Reading the interface of a minibinder against a LexA family regulator

The surface this minibinder covers is a set of beta strands, with neighboring loops and short helices, on a LexA family transcriptional regulator from Chitinophagaceae. It offers greasy side chains, scattered polar groups and backbone available for hydrogen bonding. Every structure here, and every gain, loss or tie, is a computed estimate rather than a measurement.

Target sequence: MDARDYFSPAGNEDRALPASLEAVDESTMGIDLNEQLIRNKAATFFMRVNSDAMSGAGIQEGDVVIVDRSLPPSSGKVVIASVNGELLIRRLEKQGTHGARLVPASKLAPIALDHFSEKMIWGVVTYVIHHV

Starting binder, 86 residues: GVGSVFIVKGLSPKEQRIVKELVEMLNGSEEDRKELRKLAIQMIKELKSGTFPIPLSEKERKLLIIIARYFLYELDEENYKFPRVQ

Modelled complex:
Amino acid sequence: MDARDYFSPAGNEDRALPASLEAVDESTMGIDLNEQLIRNKAATFFMRVNSDAMSGAGIQEGDVVIVDRSLPPSSGKVVIASVNGELLIRRLEKQGTHGARLVPASKLAPIALDHFSEKMIWGVVTYVIHHV
Amino acid sequence: GVGSVFIVKGLSPKEQRIVKELVEMLNGSEEDRKELRKLAIQMIKELKSGTFPIPLSEKERKLLIIIARYFLYELDEENYKFPRVQ
């Protein structure tokens, strides 16, 4: 199967040139690909947004965010933070040596973190997948 | 139906074209979705092994692997639900 068939549903023009999809035995490739997917412990995760807390930053309820756990949580980044057993999506704002705030992009109040530890930050949001 | 998917910004023109085709398959027939699953698996293999036929930067390659994984999870929505965040 040529690249046209790979990306061209039913008679469309050639758009991209991937390898033939039909030339690969799915059961054989599935075994290898499943191991690669399972062993790919990249620090990247998907989470569903279940609030409007960051709506002013373009992150809407129902969106999926891509979260990278390998990135250091620096001030100004949108993060996933664990607060009182709950995972929150907020902008991290560091304040001095031991202080930080979790700042929404909505009318919600910021959450002060009096004894900030980077362990409170589960991961850094890098991309938003917006459903329309 | 299955919703349309957009990544809000930062996609290169190559990434945009590829993602557009994947979204069209996701929104298509049951057969289109079956083919999308096979395609996403094959894309991940090719992107990781360096045999993907479209020339890509390292940033493009890494992001497309992530996007292909997203489509696999989205296609398996009945058996997989993303963790939620408030």

The binder begins with a strand running along the target's Val128, a third helix lying across the target's Phe46, and a tail following the target's Arg48 to Asn50. Each variant is made from the best design so far and compared with it.

Do E35M and F82T raise, lower or preserve predicted binding? The binder's Glu35, in its second helix, grazes the target's Leu21, while Phe82, in its tail, rests against the target's Phe46, Met47, Arg48 and Val64.

Result: They lower it sharply, and no reliable pose emerges. Threonine probably covers too little of that patch, though either change could be responsible.

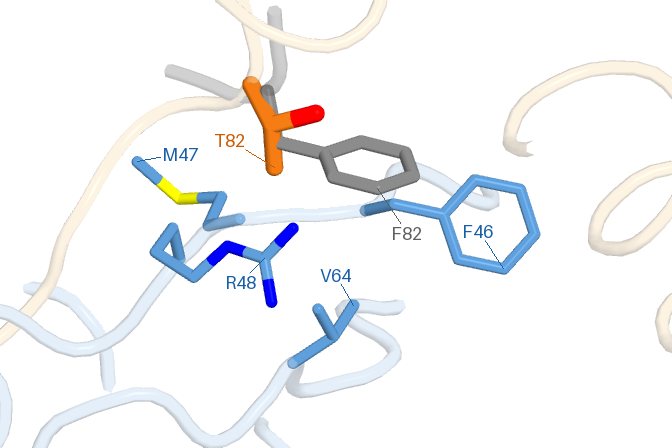
F82T laid onto the earlier pose by target Phe46, Met47, Arg48 and Val64, with the old side chain gray, the new one orange and target residues blue. Each close-up shows one of several predicted models, with close polar atoms joined by dashes; only those that persist from model to model count as bonds in the text.

Is F82I alone bad news for binding? It puts a branched hydrocarbon where the ring meets those same target residues.

Result: Yes, predicted binding suffers badly, and the binder's placement becomes uncertain. Greasiness is evidently not enough, which suggests that the broad, flat shape of phenylalanine matters.

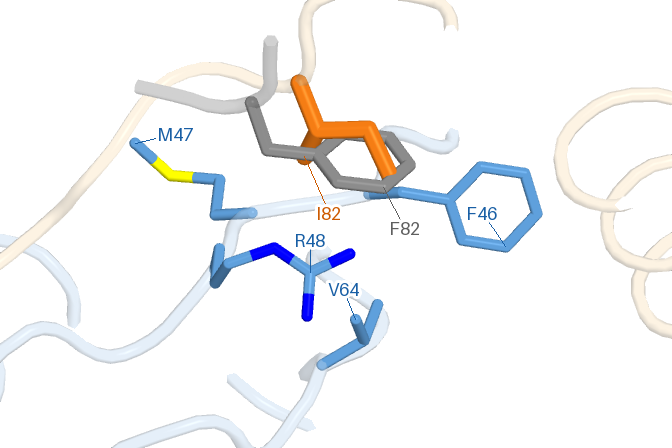
F82I beside target Phe46, Met47, Arg48 and Val64.

How would binding shift with R69K and F82L? The binder's Arg69, in the third helix, shares the target's Phe46 with Phe82.

Result: It would likely weaken greatly, with no dependable complex. Leucine may fail to replace the ring as isoleucine does, but lysine's part cannot be separated out.

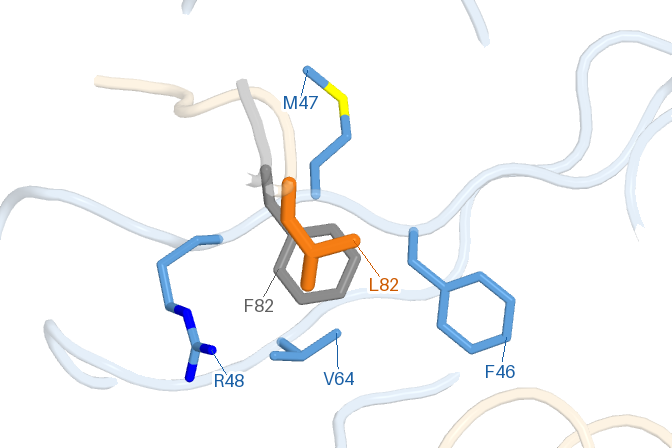
F82L beside target Phe46, Met47, Arg48 and Val64.

Are E21D and E46K a gain, a loss or a wash? The binder's Glu21, in the first helix, forms a salt bridge with the target's Arg15. Its Glu46, in the second, brushes the target's Tyr6 and Pro18.

Result: A large predicted loss, leaving no settled pose. The shorter aspartate may not reach the arginine, or the charge reversal at 46 may be unwelcome.

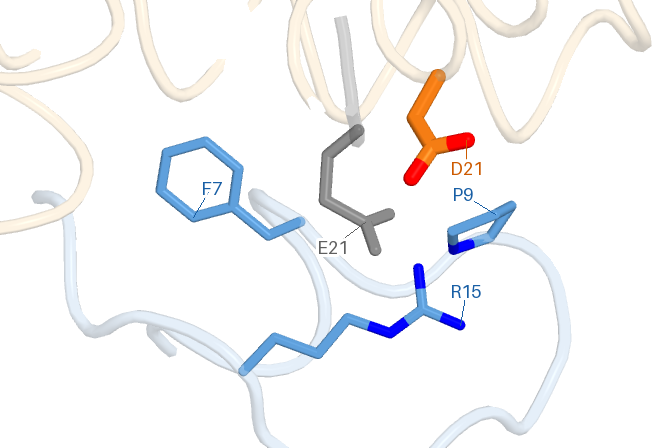
E21D laid onto the earlier pose near target Phe7, Pro9 and Arg15.

Will F6G and E74L raise, lower or preserve binding? Phe6, in the binder's strand, lightly touches the target's Val128, Ile129 and His130. Glu74, in its third helix, pairs with the target's Arg48.

Result: They lower predicted binding, and the pose is unreliable. Glycine could loosen the strand, and leucine cannot make a salt bridge, but neither effect is isolated.

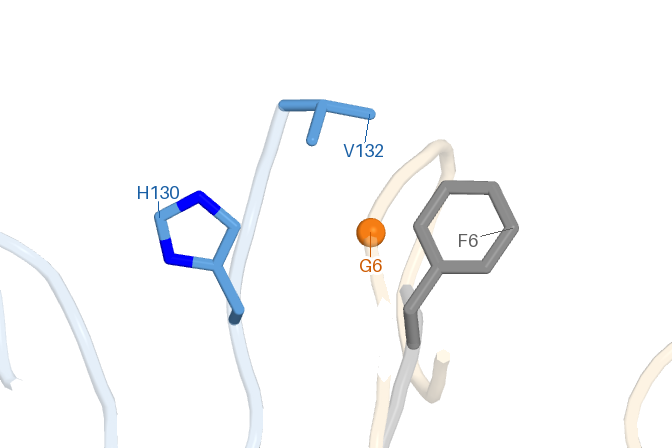
F6G laid onto the earlier pose near target His130 and Val132.

Are I7V and I66D bad news? Ile7, in the binder's strand, skims the target's Val128 and Ile129. The binder's Ile66, in the third helix, leans on the target's Thr44, Phe46 and Ile66.

Result: No, predicted binding rises, and both changes carry forward. In a shifted pose, Asp66 still meets the target's Thr44 and Ile66, and both it and the binder's Arg69 now hydrogen-bond to Thr44. Val7 only grazes the target's Val128. Giving the threonine polar partners plausibly helps, although the two changes share the credit.

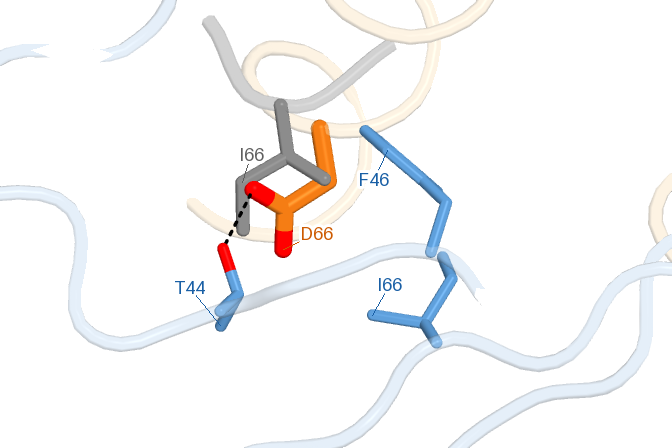
I66D beside target Thr44, Phe46 and Ile66.

What would L72V and F82Y do to binding? Leu72, in the binder's third helix, has no lasting target contact, while Phe82 still covers the target's Phe46, Met47, Arg48 and Val64.

Result: It would likely weaken greatly, with no trustworthy placement. Tyrosine keeps the ring, but its hydroxyl may not fit. Valine, a poorer helix former than leucine, could also contribute.

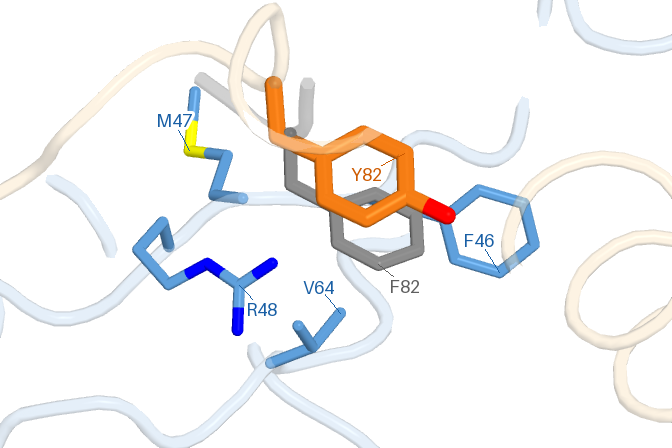
F82Y beside target Phe46, Met47, Arg48 and Val64.

Is Y73F a gain, a loss or a wash? Tyr73, in the binder's third helix, lies against the target's Phe46.

Result: A predicted loss. The new ring keeps that contact, but the pose moves, and the binder's Asp66 and Arg69 lose their hydrogen bonds to the target's Thr44. The hydroxyl may help position the helix, though the contacts do not show how.

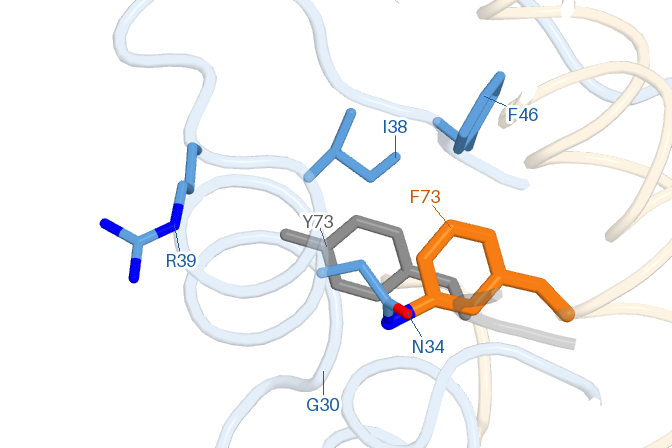
Y73F near target Asn34, Ile38, Arg39 and Phe46.

Do I41V and Y70M raise, lower or preserve binding? Ile41, in the binder's second helix, contacts the target's Leu21. Tyr70, in its third, sits on the target's Phe46, Val64 and Ile129.

Result: They lower predicted binding steeply, and no clear pose remains. Flexible methionine may fill that hydrophobic patch less well than a ring, though trimming position 41 could matter too.

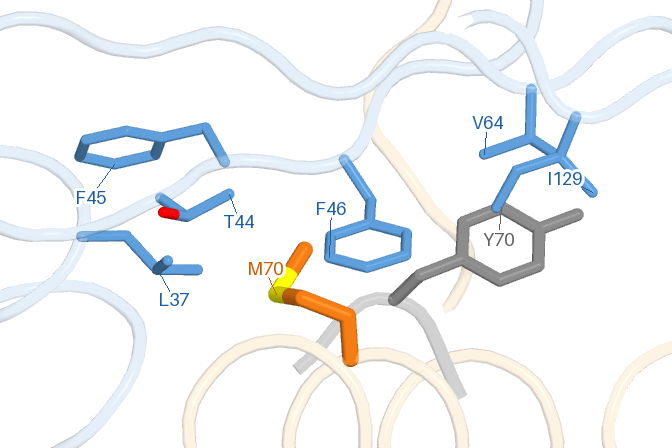
Y70M near target Phe46, Val64 and Ile129.

Are I41F and Y70R bad news? They put a ring at the binder position facing the target's Leu21, and a charge at the one facing its Phe46, Val64 and Ile129.

Result: Yes, predicted binding suffers heavily, again without a credible pose. Burying a charge among greasy residues is probably costly, but both positions have again changed together.

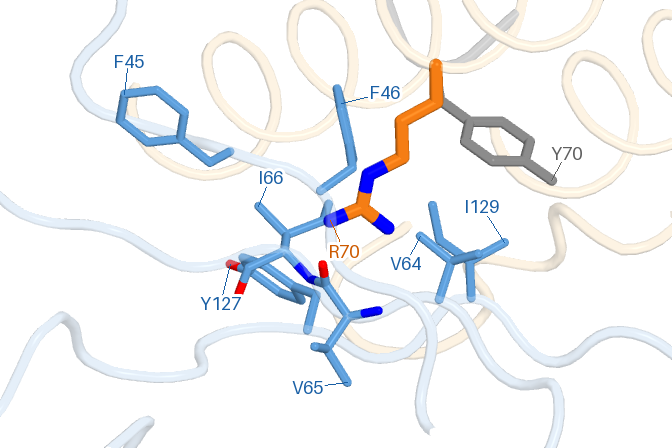
Y70R laid onto the earlier pose near target Phe46, Val64 and Ile129.

How would binding respond to L72T and F82M? The binder's Leu72 makes no regular contact, and its Phe82 occupies the patch around the target's Phe46 and Val64.

Result: It would likely fall a long way, with the binder's position unresolved. Methionine is long and nonpolar but lacks a flat face, and threonine might also unsettle the helix.

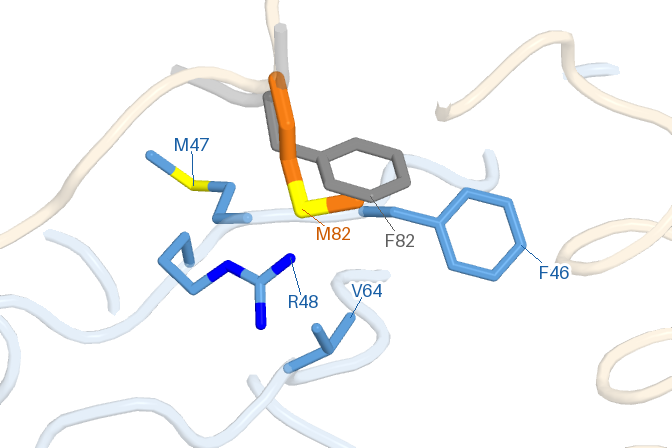
F82M beside target Phe46, Met47, Arg48 and Val64.

Gain, loss or wash for R17M with F82A? Arg17, in the binder's first helix, just reaches the target's Met1, and Phe82 lies on the target's Phe46, Met47, Arg48 and Val64.

Result: A large predicted loss, with no convincing complex. Alanine would leave the patch mostly bare, the likelier cause given how F82I fares alone.

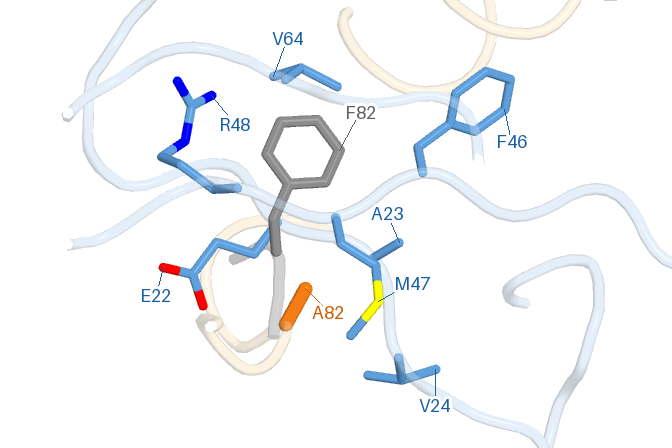
F82A near target Phe46, Met47, Arg48 and Val64.

Do V5N and R84L raise, lower or preserve binding? Val5, just before the binder's strand, brushes the target's His130 and His131. Arg84, in its tail, rests on the target's Asn50.

Result: They raise predicted binding, and both are kept. The pose adjusts so that Leu84 contacts the target's Arg48 as well as Asn50, Asn5 also grazes the target's Val132, and the binder's Val7 settles on the target's His130. Leucine may suit the arginine's hydrocarbon stem while removing a like charge nearby, but its share of the gain is unknown.

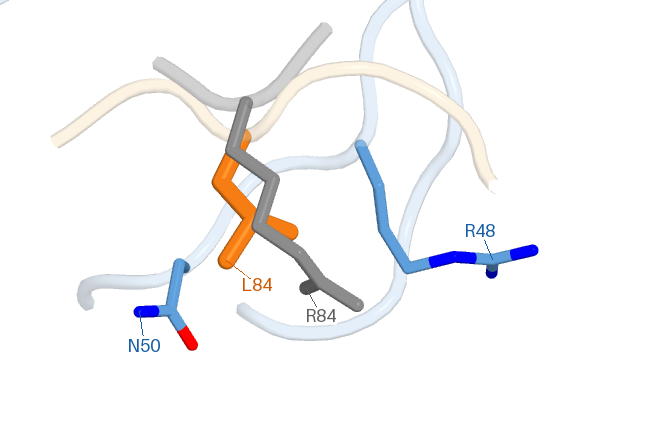
R84L beside target Arg48 and Asn50.

Are N5K and D66I bad news? The binder's Asn5 skims the target's His130, His131 and Val132, while Asp66 touches and hydrogen-bonds to the target's Thr44.

Result: Yes, predicted binding drops sharply. The restored isoleucine meets the target's Thr44, Phe46 and Ile66 but cannot form that bond, and Lys5 grazes only the target's His130 and Val132. As the pose moves, the binder's Val7 leaves the target's His130, and its Met43 and Glu46 leave the target's Tyr6. This fits a preference for aspartate at 66, without clearing lysine of blame.

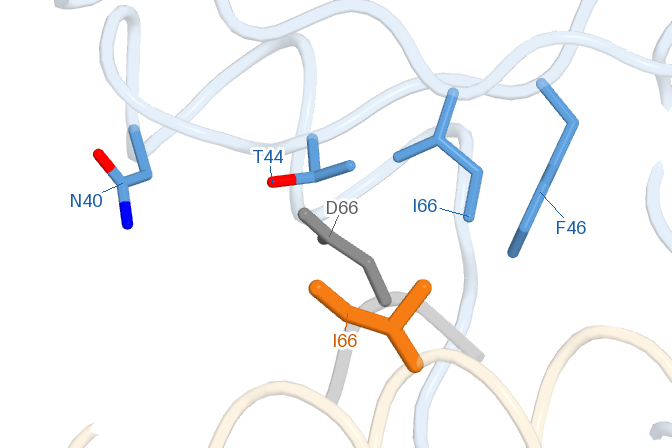
D66I near target Asn40, Thr44, Phe46 and Ile66.

How would binding shift with L11A? Leu11, in the loop after the binder's strand, has no persistent contact with the target.

Result: It would probably strengthen greatly, and the change is kept. Ala11 only grazes the target's Tyr127, but the pose shifts. The binder's Asn5 and Phe6 now press on the target's Val132 and His131 respectively, and its Lys9 hydrogen-bonds to the backbone of the target's Gly58. Less bulk may let the strand seat better. The gain comes despite losing the salt bridge from the binder's Glu74 to the target's Arg48.

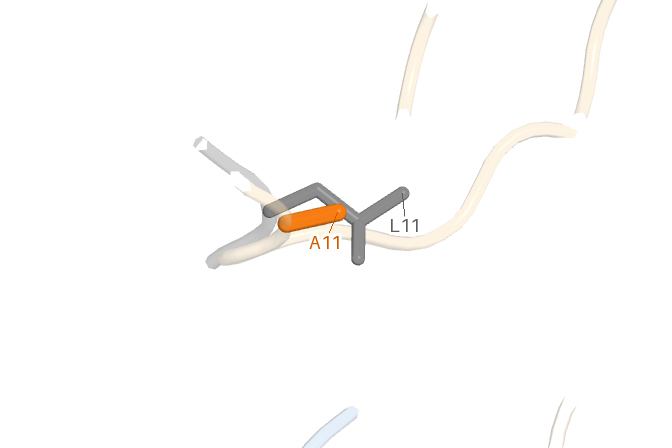
L11A, with no target residue close enough to be drawn.

Is V85H a gain, a loss or a wash? Val85, in the binder's tail, nestles among the target's Met47, Val49, Ile80, Leu87 and Ile89, with backbone hydrogen bonds to its Arg48 and Asn50.

Result: A large predicted loss. His85 instead lies against the target's Glu86 and bonds to the backbone of its Leu87. New contacts appear, including a salt bridge from binder Lys62 to target Asp68. However, the binder's Phe82 leaves the target's Phe46 and Val64, and its Pro83 loses a backbone bond to the target's Arg48. Histidine seems too large and polar for the pocket, displacing the tail.

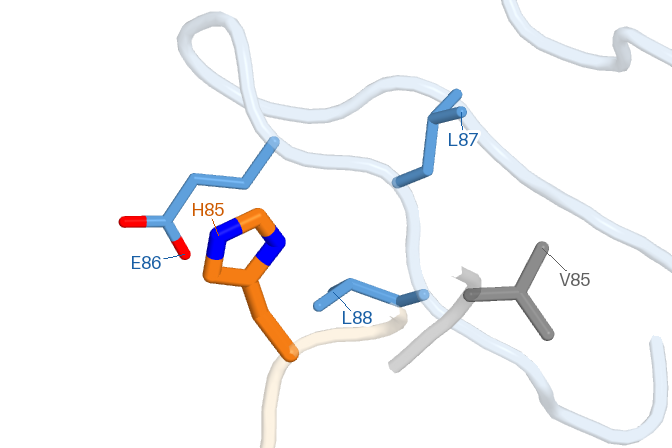
V85H, with the old binder laid onto the new pose, near target Glu86, Leu87 and Leu88.

Does V85T raise, lower or preserve binding? It swaps a methyl for a hydroxyl in that same pocket, between the target's Met47, Val49, Ile80, Leu87 and Ile89.

Result: It lowers predicted binding sharply. Thr85 keeps the backbone bonds, but in the shifted pose it nestles against only the target's Ile80 and Ile89. Because threonine nearly matches valine in shape, polarity is the likely problem.

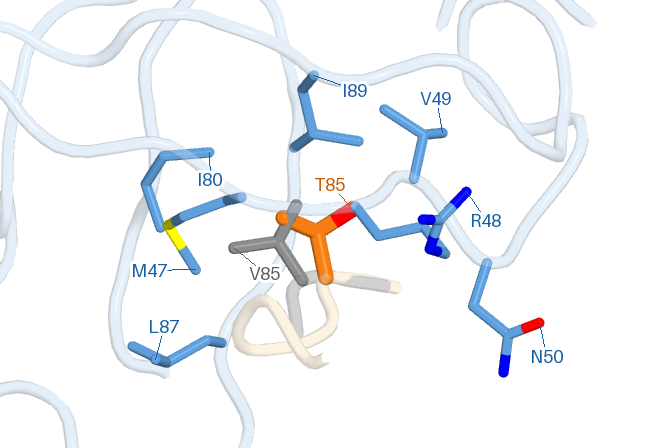
V85T among target Met47, Val49, Ile80, Leu87 and Ile89.

The best design overall is the L11A variant, which also carries V5N, I7V, I66D and R84L. It is predicted to bind far better than the starting design, and its interface is modelled with confidence.

Final binder: GVGSNFVVKGASPKEQRIVKELVEMLNGSEEDRKELRKLAIQMIKELKSGTFPIPLSEKERKLLIDIARYFLYELDEENYKFPLVQ

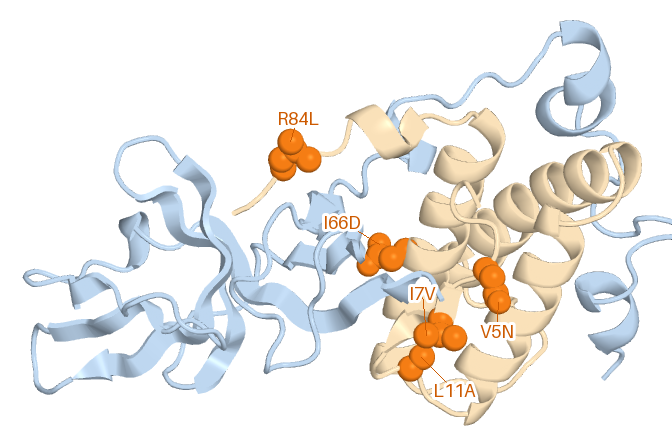
The final complex, with the target pale blue, the binder pale orange and side chains that differ from the start as orange spheres.

The predictions favor a binder that pairs its backbone with two stretches of this target and covers the hydrophobic surface between them. The tail follows the target's Arg48 to Asn50, with phenylalanine at binder position 82 over the target's Phe46 and Val64, and valine at 85 in the pocket by the target's Ile80 and Ile89. Leucine at 84 appears suitable. At the other end, binder residues 5 to 9 pair with the target's Val128 to Val132, helped by a small alanine at binder position 11.

On the third helix, the predictions favor tyrosine at 73 and, less certainly, at 70, both against the target's Phe46, with Asp66 and Arg69 hydrogen-bonding to the target's Thr44. They argue against replacing the binder's Phe82, putting a polar or bulky side chain at 85, or removing the hydroxyl of Tyr73. Support for the choices at binder positions 5, 7, 66, 70 and 84 is less direct, since each changes only alongside another.